The target was the PTS mannose transporter subunit IIAB from Leptotrichiaceae.

Target sequence: MKTENNINLGKVIKLNLIKSHTEAADKKDIITQLTDLLYREKCISEKESFINDVFLREEEGSTGLSQGIAIPHGKSKSVKKTSIAIATLKNQIFWEEPDEHVEVVILFAVQDKDVETTHILLLQQVAIMLADEEFIDSIKKSKTKNEIYSLFVNRKNFKED

Starting binder sequence: MSDDFDEEDDDDEDDPEELMEKIFELEGAVIAMEENGDGDDDDWDAIERLLIAYLKELLRKMR

Co-folded model of the target and the binder:
Amino acid sequence: MKTENNINLGKVIKLNLIKSHTEAADKKDIITQLTDLLYREKCISEKESFINDVFLREEEGSTGLSQGIAIPHGKSKSVKKTSIAIATLKNQIFWEEPDEHVEVVILFAVQDKDVETTHILLLQQVAIMLADEEFIDSIKKSKTKNEIYSLFVNRKNFKED
Amino acid sequence: MSDDFDEEDDDDEDDPEELMEKIFELEGAVIAMEENGDGDDDDWDAIERLLIAYLKELLRKMR
């Protein structure tokens, strides 16, 4: 049964919000790097306020998943345009939950004025994609941000058949 | 509403197909809550946490 979730990922994901095969020292470093992308793309108006909001949410329950993936998210007044920033890492970094090591970070920046429905549905749509082991493997094997972008935005190859 | 059904006898909650169904059901709950004007901030936070919890368990079981 096809989902009726109509969020267009092409409107929340852009090439300039993707970093592939990058290095990060720790969780704060990669969140900061992705926040810098969001700021440069004018998706957020203040970096420190947004980073603080992401860590406040993380402290209520880590967003580290299995298979080396984390999905941190910040709902913040600093967000001007709901967006997703994505990084793949050269080396795994620690994400507390427990002994989780992460190599793929998907950071959600959500406008404070968006209805709660939009926030949950965006998370759900990405969650459904992550439930596909081939999708996860393809992200980890990607060598360019163009490959990562295509995996998220051009989904018809997974569902047409 | 009967709380006894929520004790649940689901001895196989770690089944990936069942976790996926629970994730899909959250979409319906979210839409119904929005349409009825139900739900306060705590209700929305609980749904988000359930979604993350189901996804964490799903990805753990997929290996």
């Amino acid at each position: 049964m096809k989902t009726e979730n109509n969020i267009n990922l092409g409107k929340v994901i852009k090439l300039n919000l993707i970093k592939s095969h990058t290095e990060a020292a720790d969780k704060k470093d990669i969140i900061t790097q992705l926040t810098d992308l969001l700021y440069r793309e004018k998706c957020i108006s203040e970096k420190e306020s947004f980073i603080n909001d992401v860590f406040l949410r993380e402290e209520e329950g880590s967003t580290g998943l299995s298979q080396g993936i984390a999905i941190p998210h910040g709902k913040s007044k600093s967000v001007k345009k709901t967006s997703i920033a994505i990084a793949t890492l050269k080396n795994q970094i620690f994400w507390e939950e427990p002994d989780e090591h992460v190599e793929v970070v998907i950071l959600f920046a959500v406008q404070d004025k968006d209805v709660e429905t939009t926030h949950i549905l965006l998370l759900q749509q990405v969650a459904i994609m992550l439930a596909d082991e081939e999708f996860i493997d393809s992200i980890k094997k990607s060598k360019t941000k163009n490959e990562i972008y295509s995996l998220f935005v051009n989904r018809k190859n997974f569902k047409e058949d | 509403m009967s709380d006894d059904f929520d004790e649940e006898d689901d001895d196989d909650e770690d089944d990936p197909e069942e976790l996926m169904e629970k994730i899909f059901e959250l979409e319906g709950a979210v839409i119904a809550m929005e349409e009825n004007g139900d739900g306060d901030d705590d209700d929305w936070d609980a749904i988000e946490r359930l979604l993350i919890a189901y996804l964490k368990e799903l990805l753990r079981k997929m290996r």

Every structure and effect described here was predicted by computation, and none was measured.

## Variant 1: I23P+I52N

I23P+I52N scored far below the starting design, which remained the incumbent. In the binder's second helix, I23 had made a backbone hydrogen bond to target Q124, while I52 in the third helix had rested against target I71. The variant could not be placed reliably on the target, so its new contacts were unknown. Proline may have distorted the helix, and asparagine may have suited a nonpolar contact poorly, but their effects were not separated.

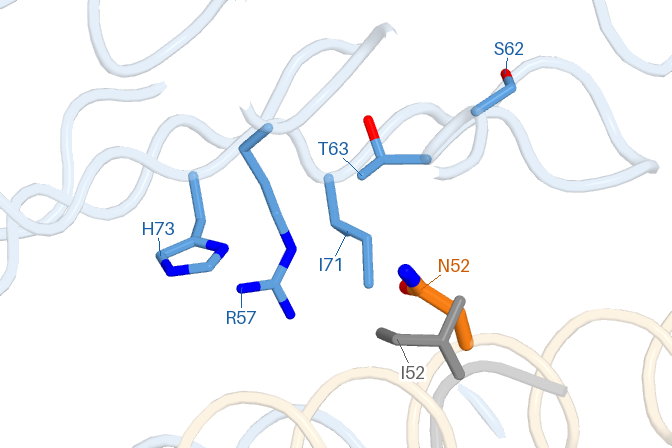
I52N beside target R57, T63, I71 and H73, with the old side chain in gray, the new one in orange and target residues in blue. Only one of the repeated predictions is pictured each time, with dashes for its possible hydrogen bonds; some don't hold up in repeat predictions, and the text doesn't count them.

## Variant 2: E48F+L59V

The pair E48F+L59V was predicted to be very harmful. Both positions lay in the third helix. Binder E48 had formed a salt bridge with target R57 and a hydrogen bond with H73, and binder L59 had nestled among target L65, S66, L130 and I136. No dependable binding arrangement emerged for the variant. Phenylalanine cannot reproduce glutamate's polar bonds, and valine is shorter and less favorable in a helix than leucine, so either replacement could have contributed.

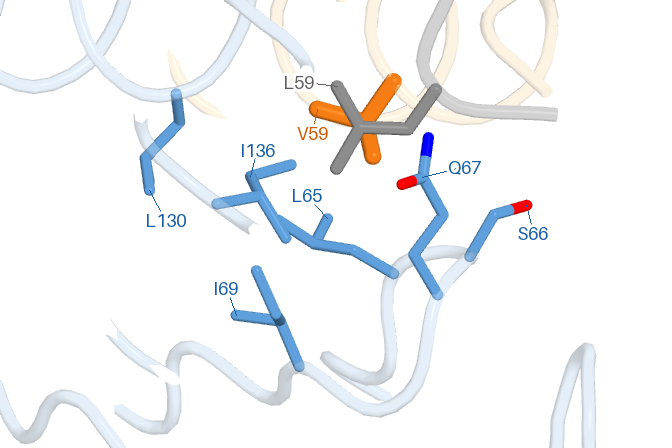
L59V with target L65, S66, Q67, I69, L130 and I136.

## Variant 3: W44Y+R63Q

W44Y+R63Q was superior by the score and became the incumbent. In the third helix, binder W44 had lain against target E116 and T117; the smaller tyrosine met E116 and I120. At the binder's terminus, Q63 kept the contact that arginine had made with target Q67.

Binder D45 also gained a salt bridge with target K75, while binder E48 and I52 lost their packing against target I120 and I71, respectively. A small shift of the helix toward better charge pairing might explain the gain, although neither replacement was tested alone.

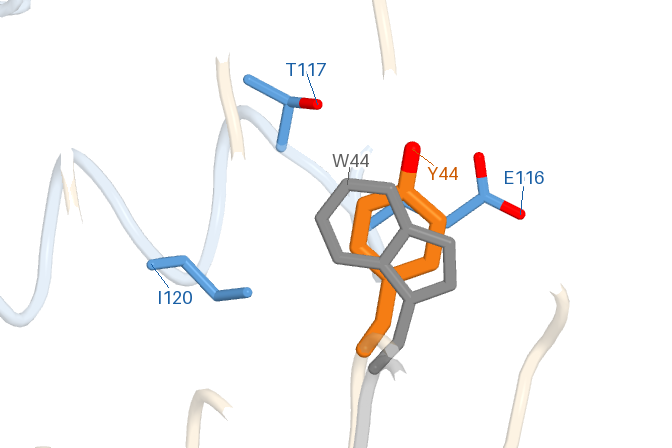
W44Y next to target E116, T117 and I120.

## Variant 4: R60A

R60A was predicted to be harmless but offered no clear gain, and it was not retained. Arginine at this third-helix position had only grazed target S66, and alanine did the same. The long, charged side chain apparently contributed little to the interface.

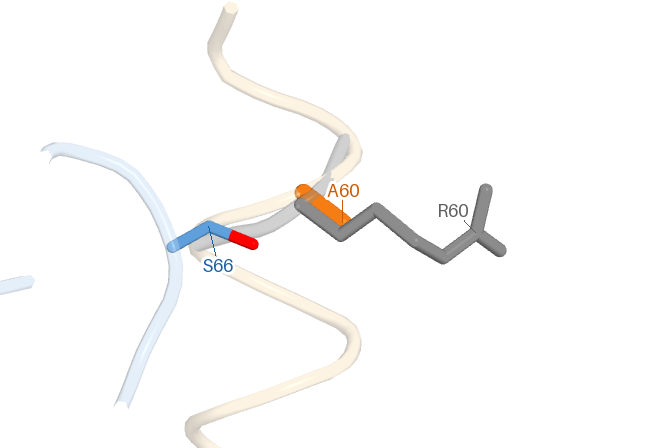
R60A and target S66.

## Variant 5: I23H+E27Q

For I23H+E27Q, both in the second helix, the predicted effect was negative, and the incumbent stood. Binder I23 had only skimmed target Q124 in that incumbent, whereas histidine lay against it and made a backbone hydrogen bond to it. Binder Q27 preserved glutamate's packing against target L121 and Q124 but lost the hydrogen bond to Q124.

Closer contact at position 23 was therefore not enough to improve this pair. The cost could have come from exchanging isoleucine for a polar ring, from the altered bonding at position 27, or from both.

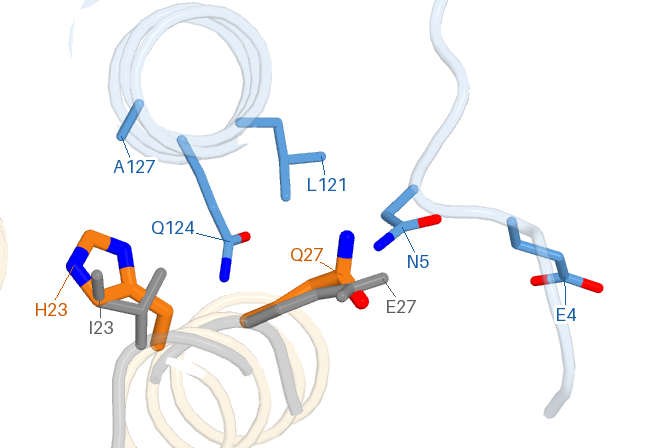
I23H+E27Q among target E4, N5, L121, Q124 and A127.

## Variant 6: L59G

L59G was expected to reduce affinity and was set aside. Binder L59 had covered target L65, S66 and L130 and made a backbone hydrogen bond to Q67. Glycine left only faint contact with target S66 and Q67. New packing elsewhere, of binder V30 against target L121 and binder I52 against target I71, did not compensate. The likely costs were an uncovered hydrophobic patch and a more flexible end to the third helix.

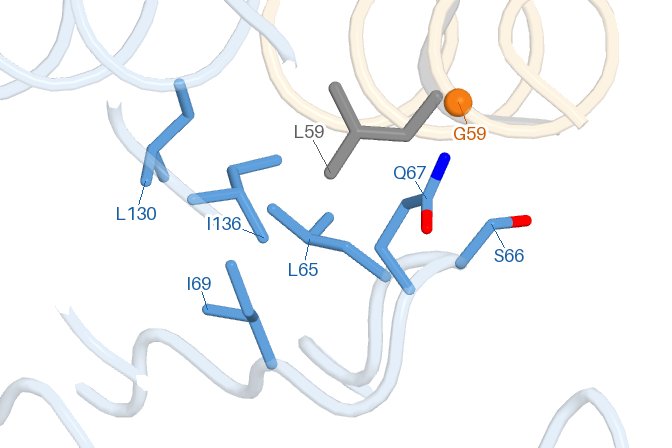
L59G with target L65, S66, Q67 and L130.

## Variant 7: E48K+L55K

With E48K+L55K, the design was greatly inferior to the incumbent by the score. Binder E48 had formed salt bridges with target R57 and K75 and a hydrogen bond with H73. Farther along the third helix, L55 had sat against target L65 and A127.

The variant's position on the target was too uncertain to assign contacts. Lysine at 48 would have brought positive charge to an already positive site, and lysine at 55 would have put charge on a nonpolar surface. Both were plausible causes of the drop.

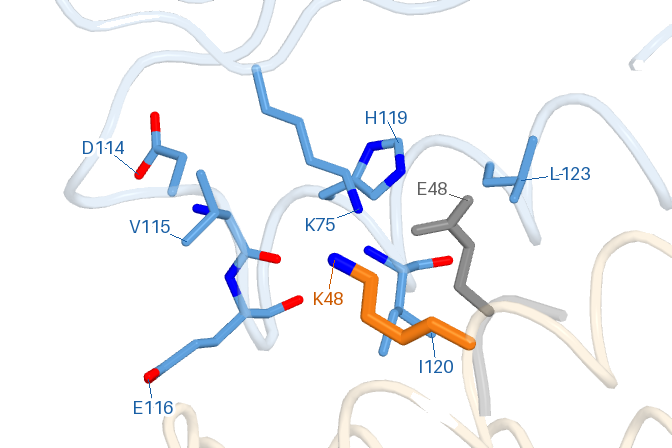
E48K, with the variant laid onto the earlier design's pose, near target K75, E116, H119, I120 and L123.

## Variant 8: E27R+Y44R

E27R+Y44R had a strongly negative predicted effect and was discarded. At binder position 27, arginine still lay against target Q124 but lost glutamate's hydrogen bond to it and the contact with target L121. At binder position 44, arginine kept target E116 as a neighbor but gave up tyrosine's contact with I120. The salt bridge from binder D45 to target K75 also disappeared.

Reduced coverage of the target's hydrophobic helix face may have mattered. Placing arginine beside the acidic target E116 did not produce a salt bridge.

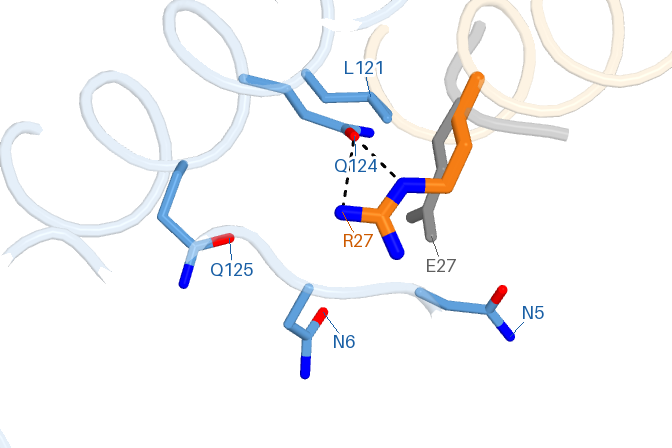
E27R alongside target N5, N6, L121, Q124 and Q125.

## Variant 9: F24E+E27P

F24E+E27P scored about level with the incumbent, which was kept. In the second helix, E24 maintained phenylalanine's contact with target I128, and P27 still met target L121 and Q124, though without glutamate's hydrogen bond. Binder Y44 lost its packing against target I120, as did binder L59 against target L130.

A charge beside isoleucine and a proline within a helix would ordinarily be risky. The contacts did not explain why this pair was tolerated.

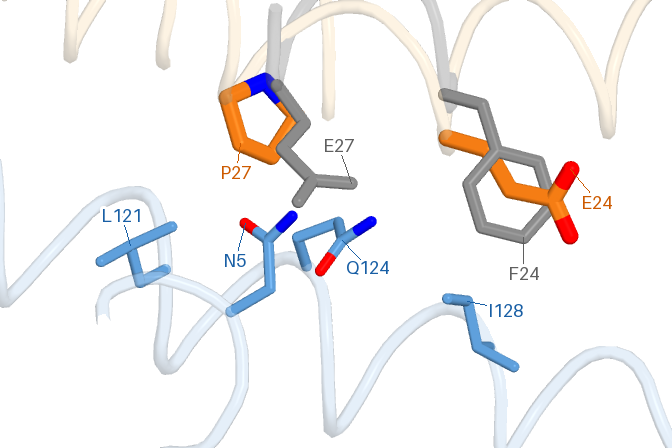
F24E+E27P with target N5, L121, Q124 and I128.

## Variant 10: M62L

The predicted effect of M62L was neutral, so methionine stayed. Near the end of the binder's third helix, both side chains rested against target A131 and E133. Leucine is similar to methionine in size and hydrophobicity, which probably let it fill the same role.

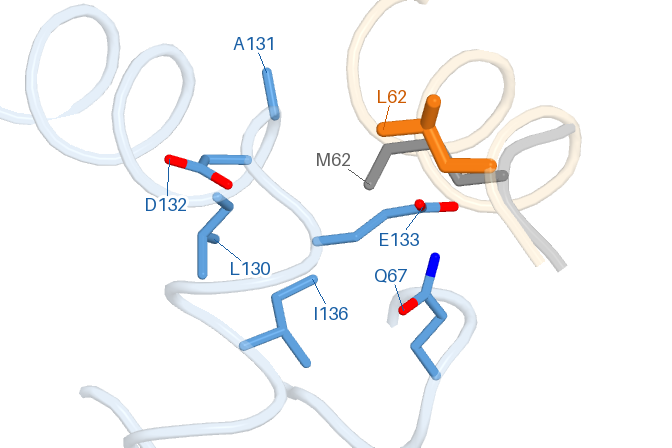
M62L near target L130, A131, D132, E133 and I136.

## Variant 11: M20F

M20F was expected to enhance affinity, and it was carried forward. Like methionine, phenylalanine at this second-helix position contacted target I128 and A131. Farther along the helix, binder F24 gained a backbone hydrogen bond to target Q124, binder E27 bonded to the backbone of target N5, and binder V30 reached target L121. Binder L59 lost its contact with target L130.

The broad, rigid ring may have fitted the nonpolar patch better and helped seat the rest of the helix.

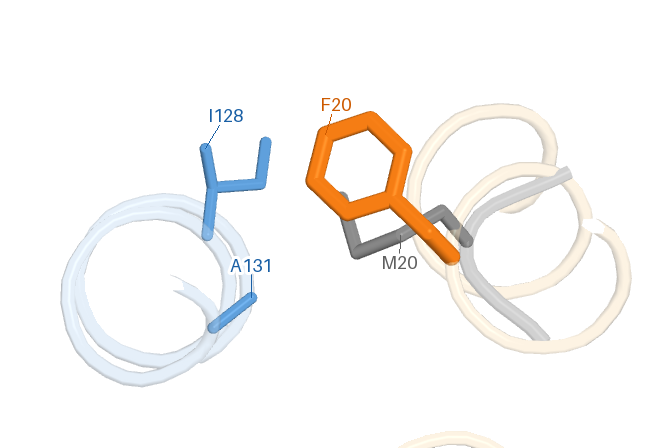
M20F beside target I128 and A131.

## Variant 12: F20Y+R49D

F20Y+R49D was neither superior nor inferior by the score, and the incumbent was unchanged. Binder Y20 kept the ring's contacts with target I128 and A131. In the third helix, R49 had formed a salt bridge with target E60, whereas aspartate found no lasting partner.

Binder K56 gained a salt bridge with target E97, but binder D45 lost its bridge to target K75, and binder E48 lost packing against target H73 and a hydrogen bond to H119. The pairings made by binder R49 and D45 thus appeared dispensable here, although compensation by the other changes could not be excluded.

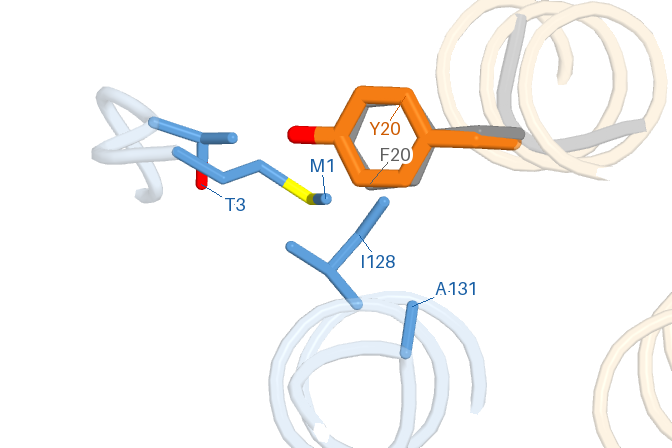
F20Y with target M1, T3, I128 and A131.

## Variant 13: E27D

E27D scored above the incumbent and took its place. Binder E27 had hydrogen-bonded to the backbone of target N5 and lain against L121 and Q124. The shorter aspartate kept only Q124 of those partners and formed a salt bridge with target K2. Binder V30 lost its contact with target L121.

Because the charge was unchanged, the benefit probably came from where the carboxylate sat, at this stage within reach of a lysine near the target's N-terminus.

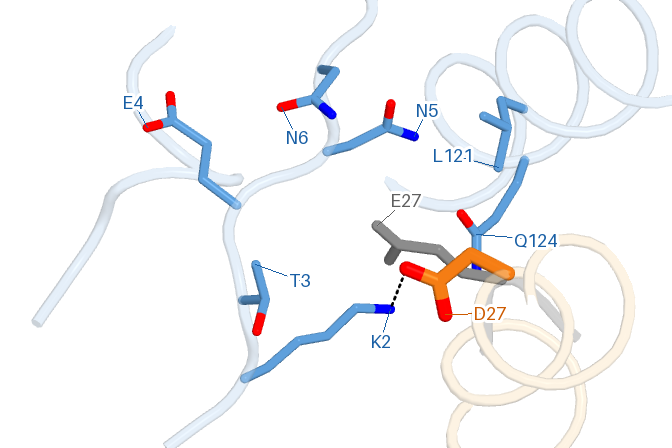
E27D among target K2, N5, L121 and Q124.

## Variant 14: I23T

I23T was expected to reduce affinity sharply and was not adopted. Binder I23 had made a backbone hydrogen bond to target Q124; with threonine, no trustworthy bound structure was obtained. That bond alone did not explain the size of the loss, since threonine has the same backbone. Isoleucine's nonpolar bulk may have supported the second helix or its placement. This would also fit the declines with proline and histidine, although each of those came with another replacement.

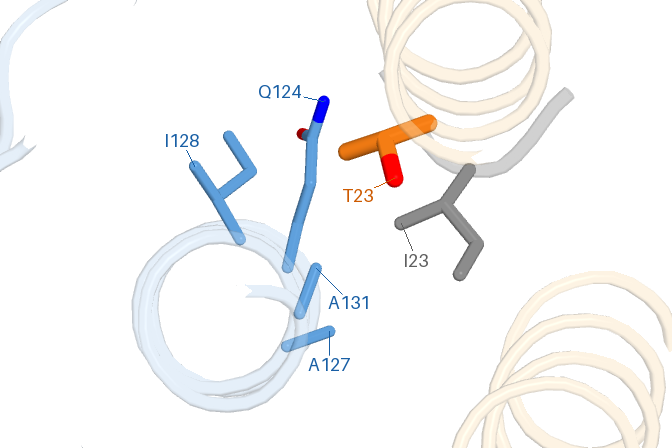
I23T next to target Q124, A127, I128 and A131.

## Variant 15: K56R

K56R scored roughly the same as the incumbent and did not displace it. Lysine in the binder's third helix had hydrogen-bonded to the backbone of target S62. Arginine kept that bond, added one to the backbone of target G64, and lay along L65. Its guanidinium group is well suited to the exposed carbonyls of a loop, yet the extra contacts brought no clear predicted benefit.

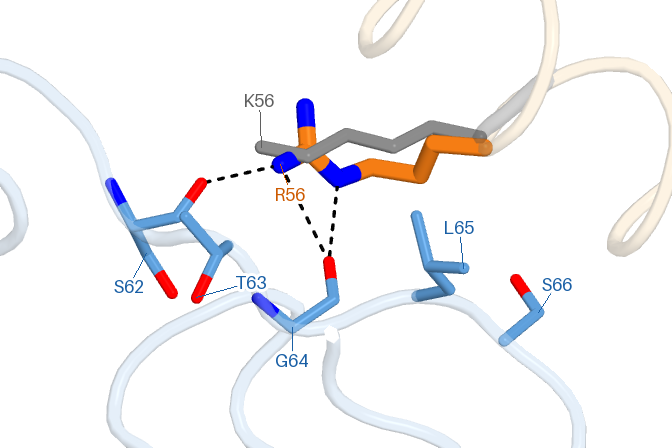
K56R with target S62, T63, G64, L65 and S66.

## Variant 16: L26I+K56R

L26I+K56R was predicted to be helpful, and both replacements entered the incumbent. Binder R56 again added the G64 backbone and L65 of the target to lysine's contact with S62. In the second helix, L26 had only brushed target Q124, and isoleucine made similarly light contact with I120 and Q124. The neighboring binder D27 gained a hydrogen bond to target Q124.

Since K56R alone had been neutral, the comparison pointed to L26I, either by itself or together with arginine. The branched isoleucine may have adjusted local packing and so positioned D27 better.

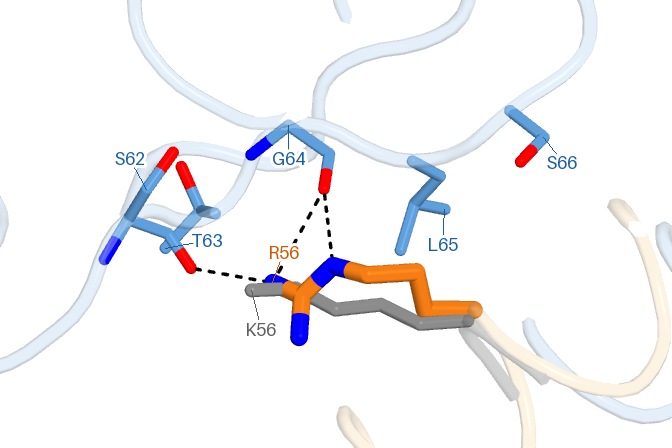
K56R beside the target stretch from S62 to S66.

## Variant 17: D41P+I52M

D41P+I52M had essentially no predicted effect and was not carried forward. Early in the third helix, binder D41 had sat near the similarly negative target E116; proline removed that charge and made only glancing contact. Binder I52 had been loosely surrounded by the target, whereas methionine settled against target T63, I71, H73 and L123.

Meanwhile, binder E48 lost its salt bridge to target K75, along with its hydrogen bond and packing with H119. Those losses may have offset the relieved repulsion and the closer fit at position 52.

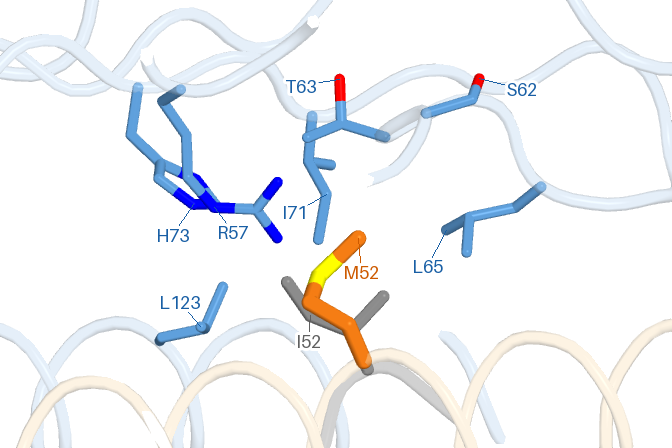
I52M among target R57, T63, I71, H73 and L123.

## The resulting design

The best design carried M20F+L26I+E27D+W44Y+K56R+R63Q. It scored far above the starting design, and its interface was predicted with confidence.

Final binder sequence: MSDDFDEEDDDDEDDPEELFEKIFEIDGAVIAMEENGDGDDDDYDAIERLLIAYLRELLRKMQ

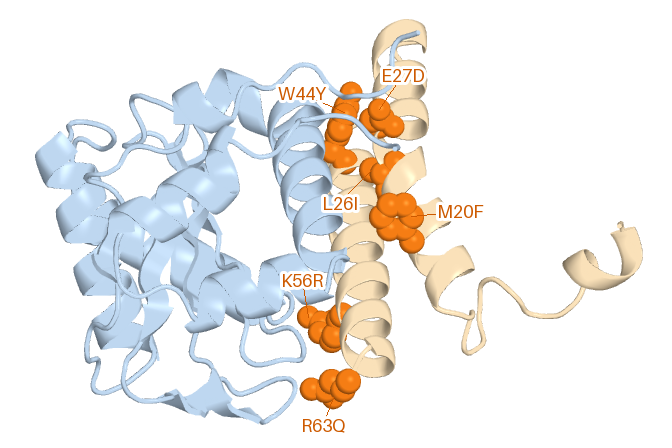
The whole final complex, with the target in pale blue, the binder in pale orange and the side chains that differ from the start as orange spheres.

## What the predictions favored

The predictions favored a largely nonpolar binder face laid along the target's helical surface from E116 to A131. An aromatic ring at binder position 20 suited target I128 and A131. Binder V30, Y44 and I47 covered target I120, and binder L51 met target L123 and Q124. Binder L55 and L59 covered the region around target L65, where removing the side chain of L59 was harmful. Isoleucine was the preferred residue at binder position 23 despite its sparse contacts, while position 62 accepted leucine as well as methionine.

Among polar residues, the favored design kept binder E48 facing target R57, H73, K75 and H119, although this position was never changed alone. Aspartate was preferred to glutamate at binder position 27, where it ended up bonded to target Q124 and no longer bridged to K2. Binder R56 engaged the backbone of target S62 and G64, with a gain seen only alongside I26. Binder R60 was dispensable.

The predictions argued most directly against threonine at binder position 23 and glycine at 59. With the uncertainty that comes from paired replacements, they also discouraged proline or histidine at 23, loss of the acid at 48, and positive charge at 27, 44 or 55.